How can an antibody grip a surface where acidic side chains crowd around small hydrophobic patches? It has to cover the nonpolar parts while leaving the carboxylates with water or a polar partner. That is the problem at this largely helical site on nitrogen regulatory protein P-II 1, from Aquificota. All the structures and binding outcomes described here come from computation, and none has been measured.

The target sequence is: MRMIIAYVNPEKVWDLKKKLFEIGAPGMSIDNFLGIGKPMAKYKEIMEKHGAIPKFFPKTRVEIVCEDEEVDEIVTAIVTTCKTGNYGDGKIFVLPVENAIRIRTGETGKDALR

The starting antibody Fv is: VH: QVQLQQPGAELVKPGASVKLSCKASGYTFTNYIINWVKQRPGQGLEWIGNIYPFSGSTNYNEKFKRKATLTVDTSSSTAYMQLSSLTSDDSAVYYCVRTKPLRHSEFYWGQGTLVTVSA VL: DIVMTQAAPSVSVTPGESVSISCRSSKSLVLILGDTLLYWFLQRPGQSPQLLIYRASNRYSGVPDRFSGSGSGTAFTLRISRVEAEDVGVYYCLQSVDELETFGAGTKLELK

Predicted structure:
Amino acid sequence: MRMIIAYVNPEKVWDLKKKLFEIGAPGMSIDNFLGIGKPMAKYKEIMEKHGAIPKFFPKTRVEIVCEDEEVDEIVTAIVTTCKTGNYGDGKIFVLPVENAIRIRTGETGKDALR
Amino acid sequence: QVQLQQPGAELVKPGASVKLSCKASGYTFTNYIINWVKQRPGQGLEWIGNIYPFSGSTNYNEKFKRKATLTVDTSSSTAYMQLSSLTSDDSAVYYCVRTKPLRHSEFYWGQGTLVTVSA
Amino acid sequence: DIVMTQAAPSVSVTPGESVSISCRSSKSLVLILGDTLLYWFLQRPGQSPQLLIYRASNRYSGVPDRFSGSGSGTAFTLRISRVEAEDVGVYYCLQSVDELETFGAGTKLELK
């Protein structure tokens, strides 16, 4: 089992929800997030114009726990839906998940995911 | 014991419609996609489209968008394909095929329904 | 709009020998992290198709190890070693990218 954590631009979230629904991905959780990245060109521009501290940028954090074999299709859906080619498109992290437990039934592992 | 039950044959007239059934058993119907595949006698396989019973979401091969309509009845665990405006080109075996929403490592085929369009 | 091409409509092989069946796609079937959504099926006379190989190179449960899949990107091969009479039938490749599925035209395996 893996957890996919994606930080995506908030304006892409509707399209992403629609795409993940169409491909039958497991449930997803989202949260509003403020983040700061270090694209070299972006920091150079900020420092040259303002001499100021870099600002936080809004991102939506998307969390999906899935089976190992599902990761690539979900990651591909996130990238193709959210990519613009501009700085600040976001990042995806893939983490191991030791176990999952459905609170209502006590089901464990992959049976708890859907 | 996963089963997809399809009628063996349907005899229909040109210009009519037919509604083919695929009754599923032995698994949770809403957790799997039902695909439909056409095979004319002596010819290859053509994918028509699919339906995800959980959401009712459908995808169609463009060739079949005006020919086929996919529906489900979750209370009876049955998928349906309606074929409209039948012609001799629609004479074929039609399979229903169960797949997972992701990780297509399992394909479970029904036995197929032979549709014969004859005056 | 992915076109799947099986260039050979049939192949003949002497029992006990090996044969390869080719399939090409008009676009890459490879996902961001490397999974390849390419499948091989065998349809024996009078039967429904059965899955042999999933995701380009993985044998489905119960499939003999004399069947193997290889290839990446747009070019794929199914190899059958020590061909037996029960291997006679039509072999289809299938792509499953973007919720749309496309079969190749099929390659008929005949014994000589």

Residues are numbered sequentially along each chain, without an antibody numbering scheme. Each design is built on the best one so far, the parent sequence, and compared with it.

What happens with heavy-chain Leu102Ser and light-chain Ile32Arg? The leucine, in CDR-H3, nestles among target Ile23, Ala25, Glu70, Glu73 and Ile74. The isoleucine, in CDR-L1, covers target Val75, Thr76 and Val79 and makes backbone hydrogen bonds to Asp72 and Thr76. The modelled interaction gets far weaker, and the antibody cannot be placed reliably. Removing two hydrophobic anchors at once is a plausible cause.

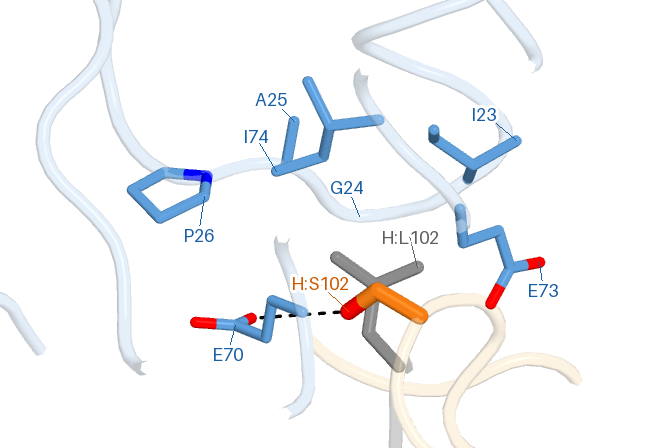
Heavy-chain Leu102Ser near target Ile23, Ala25 and Ile74, with the old side chain gray, the new one orange and target residues blue. These views use one predicted model apiece and draw its polar contacts as dashes; some don't hold up in repeat predictions, and the text doesn't count them.

How do light-chain Leu33Asn and Asp35Lys fare? Both CDR-L1 residues make backbone hydrogen bonds to target Asp72. The leucine also touches target Val75, while the aspartate brings its own negative charge close to Asp72. This design scores far below the parent sequence and has no dependable binding geometry. Reversing the charge looks attractive, but any benefit may be swamped by losing the leucine.

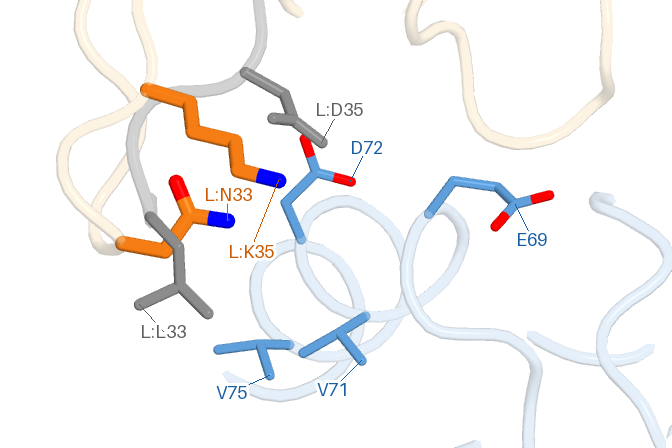
Light-chain Leu33Asn and Asp35Lys beside target Asp72 and Val75.

What about heavy-chain Pro101Arg with light-chain Leu37Met? The CDR-H3 proline rests on target Gly24, and the CDR-L1 leucine on target Glu73. The pair is predicted to improve binding and becomes the parent sequence. The arginine lies against target Ile23 and forms a salt bridge with Glu73, which the methionine only grazes. Heavy-chain Tyr52 and Ser55 also pick up target Glu22, though a few other contacts lapse. The new charge pair is a likely contributor, but neither edit is tested alone.

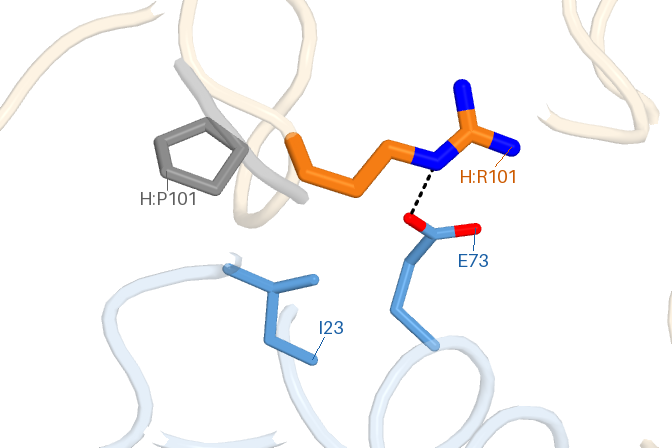
An overlay of heavy-chain Pro101Arg with target Ile23 and Glu73.

What do two tyrosines, heavy-chain Arg103Tyr and light-chain Met37Tyr, do? The CDR-H3 arginine pairs with target Glu67 and touches Glu70, whereas the methionine hardly reaches Glu73. Predicted affinity is lower. Both new residues hydrogen-bond to target Glu73, the heavy-chain one through its backbone, and light-chain Arg55 pairs with it too. However, the salt bridges of heavy-chain Arg101 and Arg103 are gone, and the new contacts apparently do not repay them.

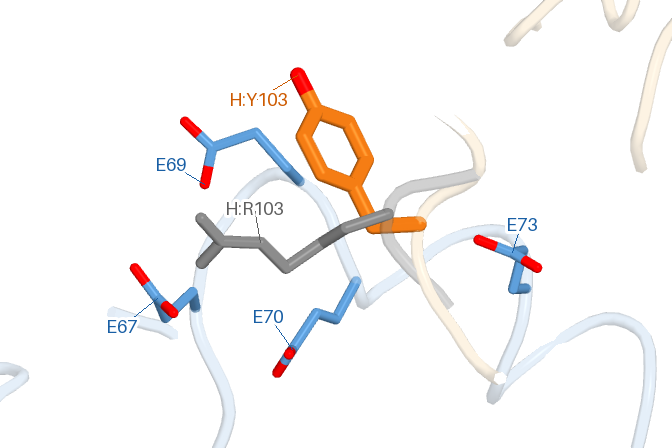
Heavy-chain Arg103Tyr among target Glu67, Glu69, Glu70 and Glu73.

How does the site respond to heavy-chain Tyr52Arg and light-chain Ile32Arg? The CDR-H2 tyrosine leans on target Glu22, and the isoleucine on target Thr76 and Val79. These edits are predicted to weaken binding sharply, leaving the arrangement of the complex uncertain. Both designs with arginine at light-chain 32 fall far, which suggests that a long, charged side chain suits this mostly nonpolar patch poorly, however acidic its surroundings.

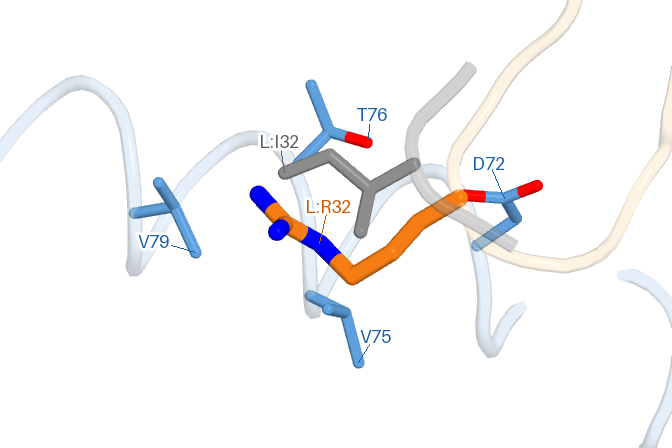
An overlay of light-chain Ile32Arg with target Asp72, Val75, Thr76 and Val79.

What follows from heavy-chain Leu102Phe and light-chain Leu33Ser? The first leucine fits against target Ile23, Gly24, Ala25 and Ile74, and the second against target Asp72 and Val75. The design scores far below the parent sequence, with no trustworthy placement. The ring may be too bulky, the serine too small and polar, or both.

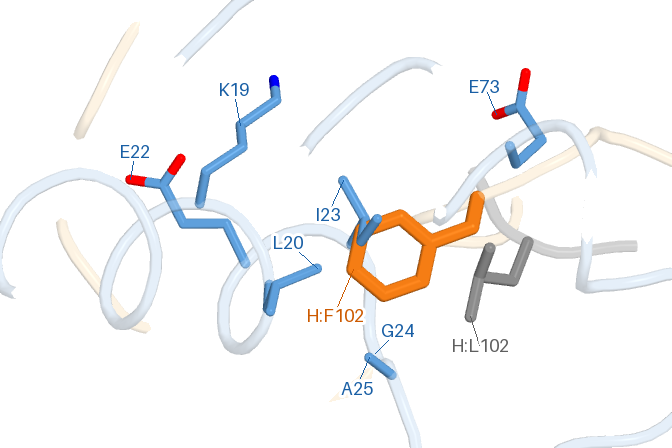
An overlay of heavy-chain Leu102Phe with target Ile23, Gly24, Ala25 and Glu73.

What if heavy-chain Phe54Met accompanies light-chain Leu33Lys? The CDR-H2 phenylalanine contacts target Phe21, and the leucine again sits by target Asp72 and Val75. Predicted affinity is much lower. The methionine still reaches target Phe21. The lysine keeps the backbone bond to target Asp72, but trades Val75 for Val71 and approaches the positive charge of Arg2. Lost packing and charge repulsion make it the likelier cause.

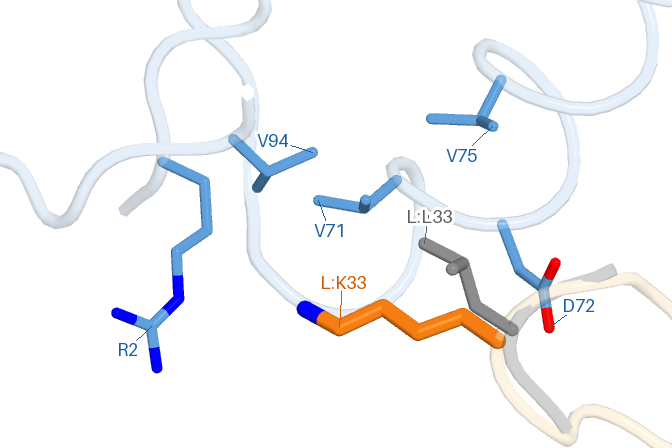
Light-chain Leu33Lys near target Arg2, Val71, Asp72 and Val75.

Where do heavy-chain Ser55Tyr and light-chain Ile32Thr lead? The CDR-H2 serine hydrogen-bonds to target Glu22, and the isoleucine lies on target Thr76 and Val79. Predicted binding is about the same, so the parent sequence stays. The tyrosine gives up the hydrogen bond and just brushes target Phe21. The threonine, branched like isoleucine, contacts target Val75 and Thr76 and hydrogen-bonds to the latter, which may explain why it is tolerated.

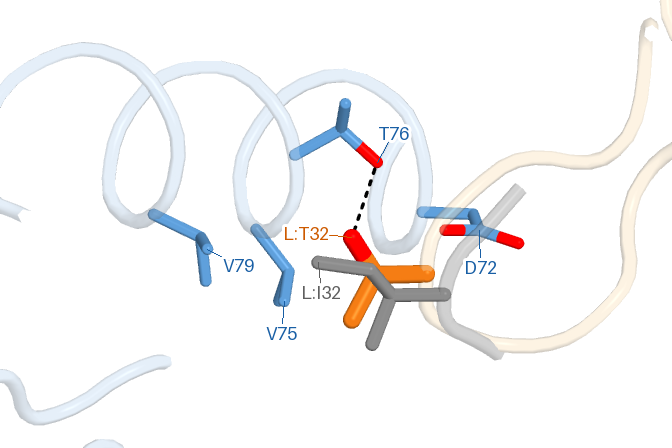
Light-chain Ile32Thr beside target Asp72, Val75, Thr76 and Val79.

What is the effect of light-chain Leu31Met and Leu33His? Both CDR-L1 leucines touch target Asp72, the first also meeting Glu73 and the second Val75. The modelled interaction gets much weaker, and no convincing complex emerges. The methionine may contribute, but histidine is another polar replacement for light-chain Leu33 that coincides with a large loss.

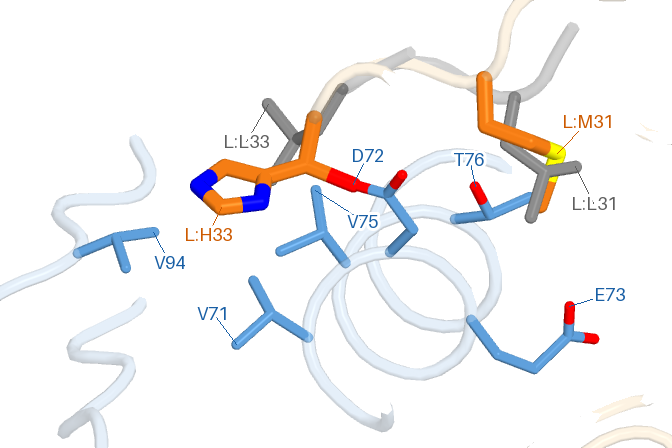
Light-chain Leu31Met and Leu33His around target Asp72, Glu73 and Val75.

How do heavy-chain Asn31Ser and light-chain Asp35Thr compare? The CDR-H1 asparagine has no lasting contact with the target, and the aspartate sits close to the like charge of target Asp72. The design scores above the parent sequence and replaces it. The threonine keeps the backbone bond to target Asp72 and adds another hydrogen bond, while light-chain Arg55 gains a salt bridge to target Glu73. The serine stays out of contact, so exchanging repulsion for a hydrogen bond is the probable explanation.

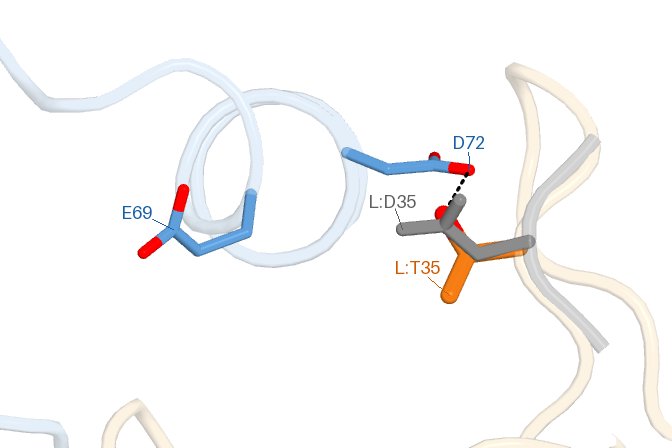
Light-chain Asp35Thr with target Glu69 and Asp72.

What comes of heavy-chain Tyr52Ala and light-chain Arg55Gly? The tyrosine rests on target Glu22. The CDR-L2 arginine pairs with target Glu73 and hydrogen-bonds to the backbone of Glu69. Predicted affinity is essentially unchanged, and the edits are not kept. Neither small residue holds a contact, and heavy-chain Arg101 loses its salt bridge as well, although heavy-chain Arg103 regains a backbone bond to target Glu73. These polar contacts may be interchangeable, or worth little when they compete with water.

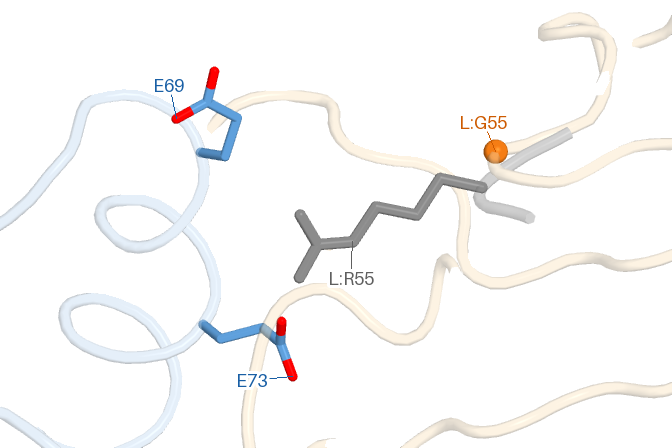
Light-chain Arg55Gly with target Glu69 and Glu73.

What do heavy-chain Phe29Asp and light-chain Asn58Lys bring? Neither original residue, in CDR-H1 and CDR-L2 respectively, makes steady contact with the target. The modelled interaction gets stronger, and both edits join the parent sequence. The new residues also stay clear of the target. Heavy-chain His104 now hydrogen-bonds to target Glu73, while light-chain Arg55 loses its salt bridge there. The loops may shift, but the contacts do not explain the gain.

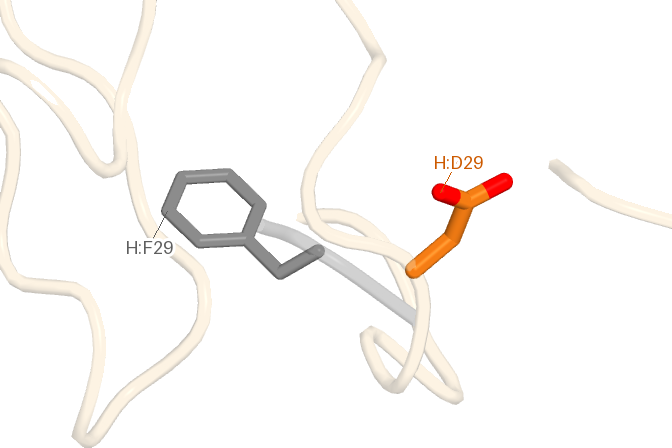
An overlay of heavy-chain Phe29Asp, with no target residue near enough to draw.

How does CDR-H2 take heavy-chain Phe54Tyr and Ser55Ala? The phenylalanine touches target Phe21, and the serine hydrogen-bonds to target Glu22. The design scores about level with the parent sequence, which is retained. The tyrosine only skims target Phe21, while the alanine contacts both Phe21 and Glu22 without a hydrogen bond. This edge of the interface seems forgiving.

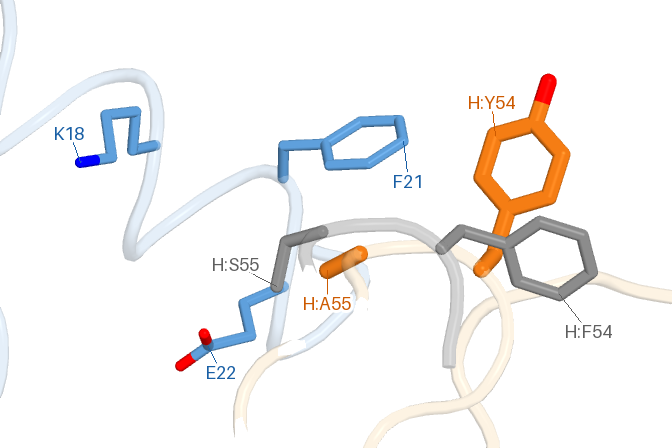
Heavy-chain Phe54Tyr and Ser55Ala near target Lys18, Phe21 and Glu22.

What happens under heavy-chain Leu102Asn and light-chain Leu33Asp? The first leucine contacts target Ile23 and Ile74 and their neighbours, and the second contacts target Asp72 and Val75. The pair is predicted to impair binding severely, and the antibody's position is unresolved. Both hydrophobic anchors become polar, and the aspartate would probably be repelled by target Asp72.

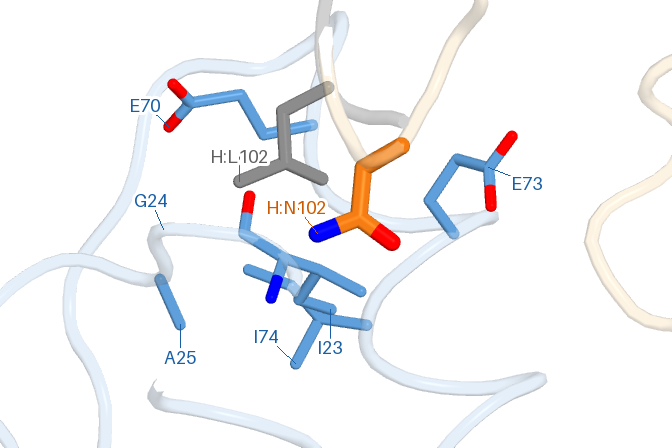
An overlay of heavy-chain Leu102Asn with target Ile23, Gly24, Glu70 and Ile74.

What about heavy-chain Leu102Arg with Arg103Ser? The leucine sits between target Ile23 and Ile74, and the arginine forms salt bridges with target Glu67 and Glu70. Predicted affinity is lower. The new arginine pairs with target Glu70 and hydrogen-bonds to the backbone of Gly24, but misses both isoleucines. The serine makes only a backbone bond to target Glu73, and heavy-chain Arg101 loses its salt bridge. The new polar contacts seem not to make up for the lost packing and charge pairs.

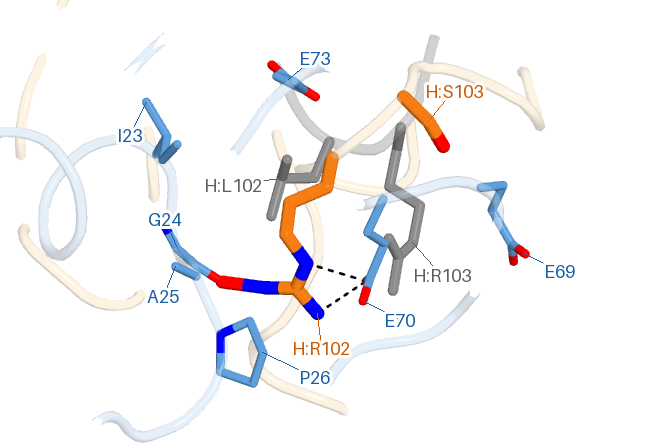
Heavy-chain Leu102Arg and Arg103Ser near target Ile23, Gly24, Glu70 and Glu73.

The best design overall carries heavy-chain Phe29Asp, Asn31Ser and Pro101Arg with light-chain Asp35Thr, Leu37Met and Asn58Lys. Its interface is modelled with confidence, and its predicted affinity is far higher than at the start.

Its sequence is: VH: QVQLQQPGAELVKPGASVKLSCKASGYTDTSYIINWVKQRPGQGLEWIGNIYPFSGSTNYNEKFKRKATLTVDTSSSTAYMQLSSLTSDDSAVYYCVRTKRLRHSEFYWGQGTLVTVSA VL: DIVMTQAAPSVSVTPGESVSISCRSSKSLVLILGTTMLYWFLQRPGQSPQLLIYRASKRYSGVPDRFSGSGSGTAFTLRISRVEAEDVGVYYCLQSVDELETFGAGTKLELK

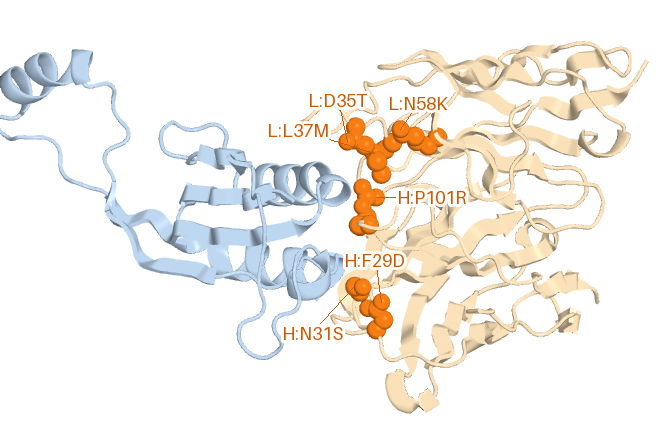
The whole final complex, with the target pale blue, the binder pale orange and side chains that differ from the start as orange spheres.

The predictions favor hydrophobic anchors ringed by polar partners for the target's acids. They favor leucine at heavy-chain 102, against target Ile23 and Ile74, and at light-chain 33, against target Val75. Every design replacing either leucine scores lower, though always with a second edit. Light-chain 32 suits a compact, branched side chain such as isoleucine or threonine, and the CDR-L1 backbone should keep its hydrogen bonds to target Asp72.

Around these anchors, the predictions favor arginines at heavy-chain 101 and 103, facing target Glu73, Glu67 and Glu70, and a neutral hydrogen-bonding residue such as threonine at light-chain 35. The CDR-H2 contacts with target Phe21 and Glu22 allow more variety. What they disfavor is a carboxylate beside target Asp72, polar or bulky replacements for the two leucines, and positive charge placed on the hydrophobic patches simply because the surrounding surface is acidic.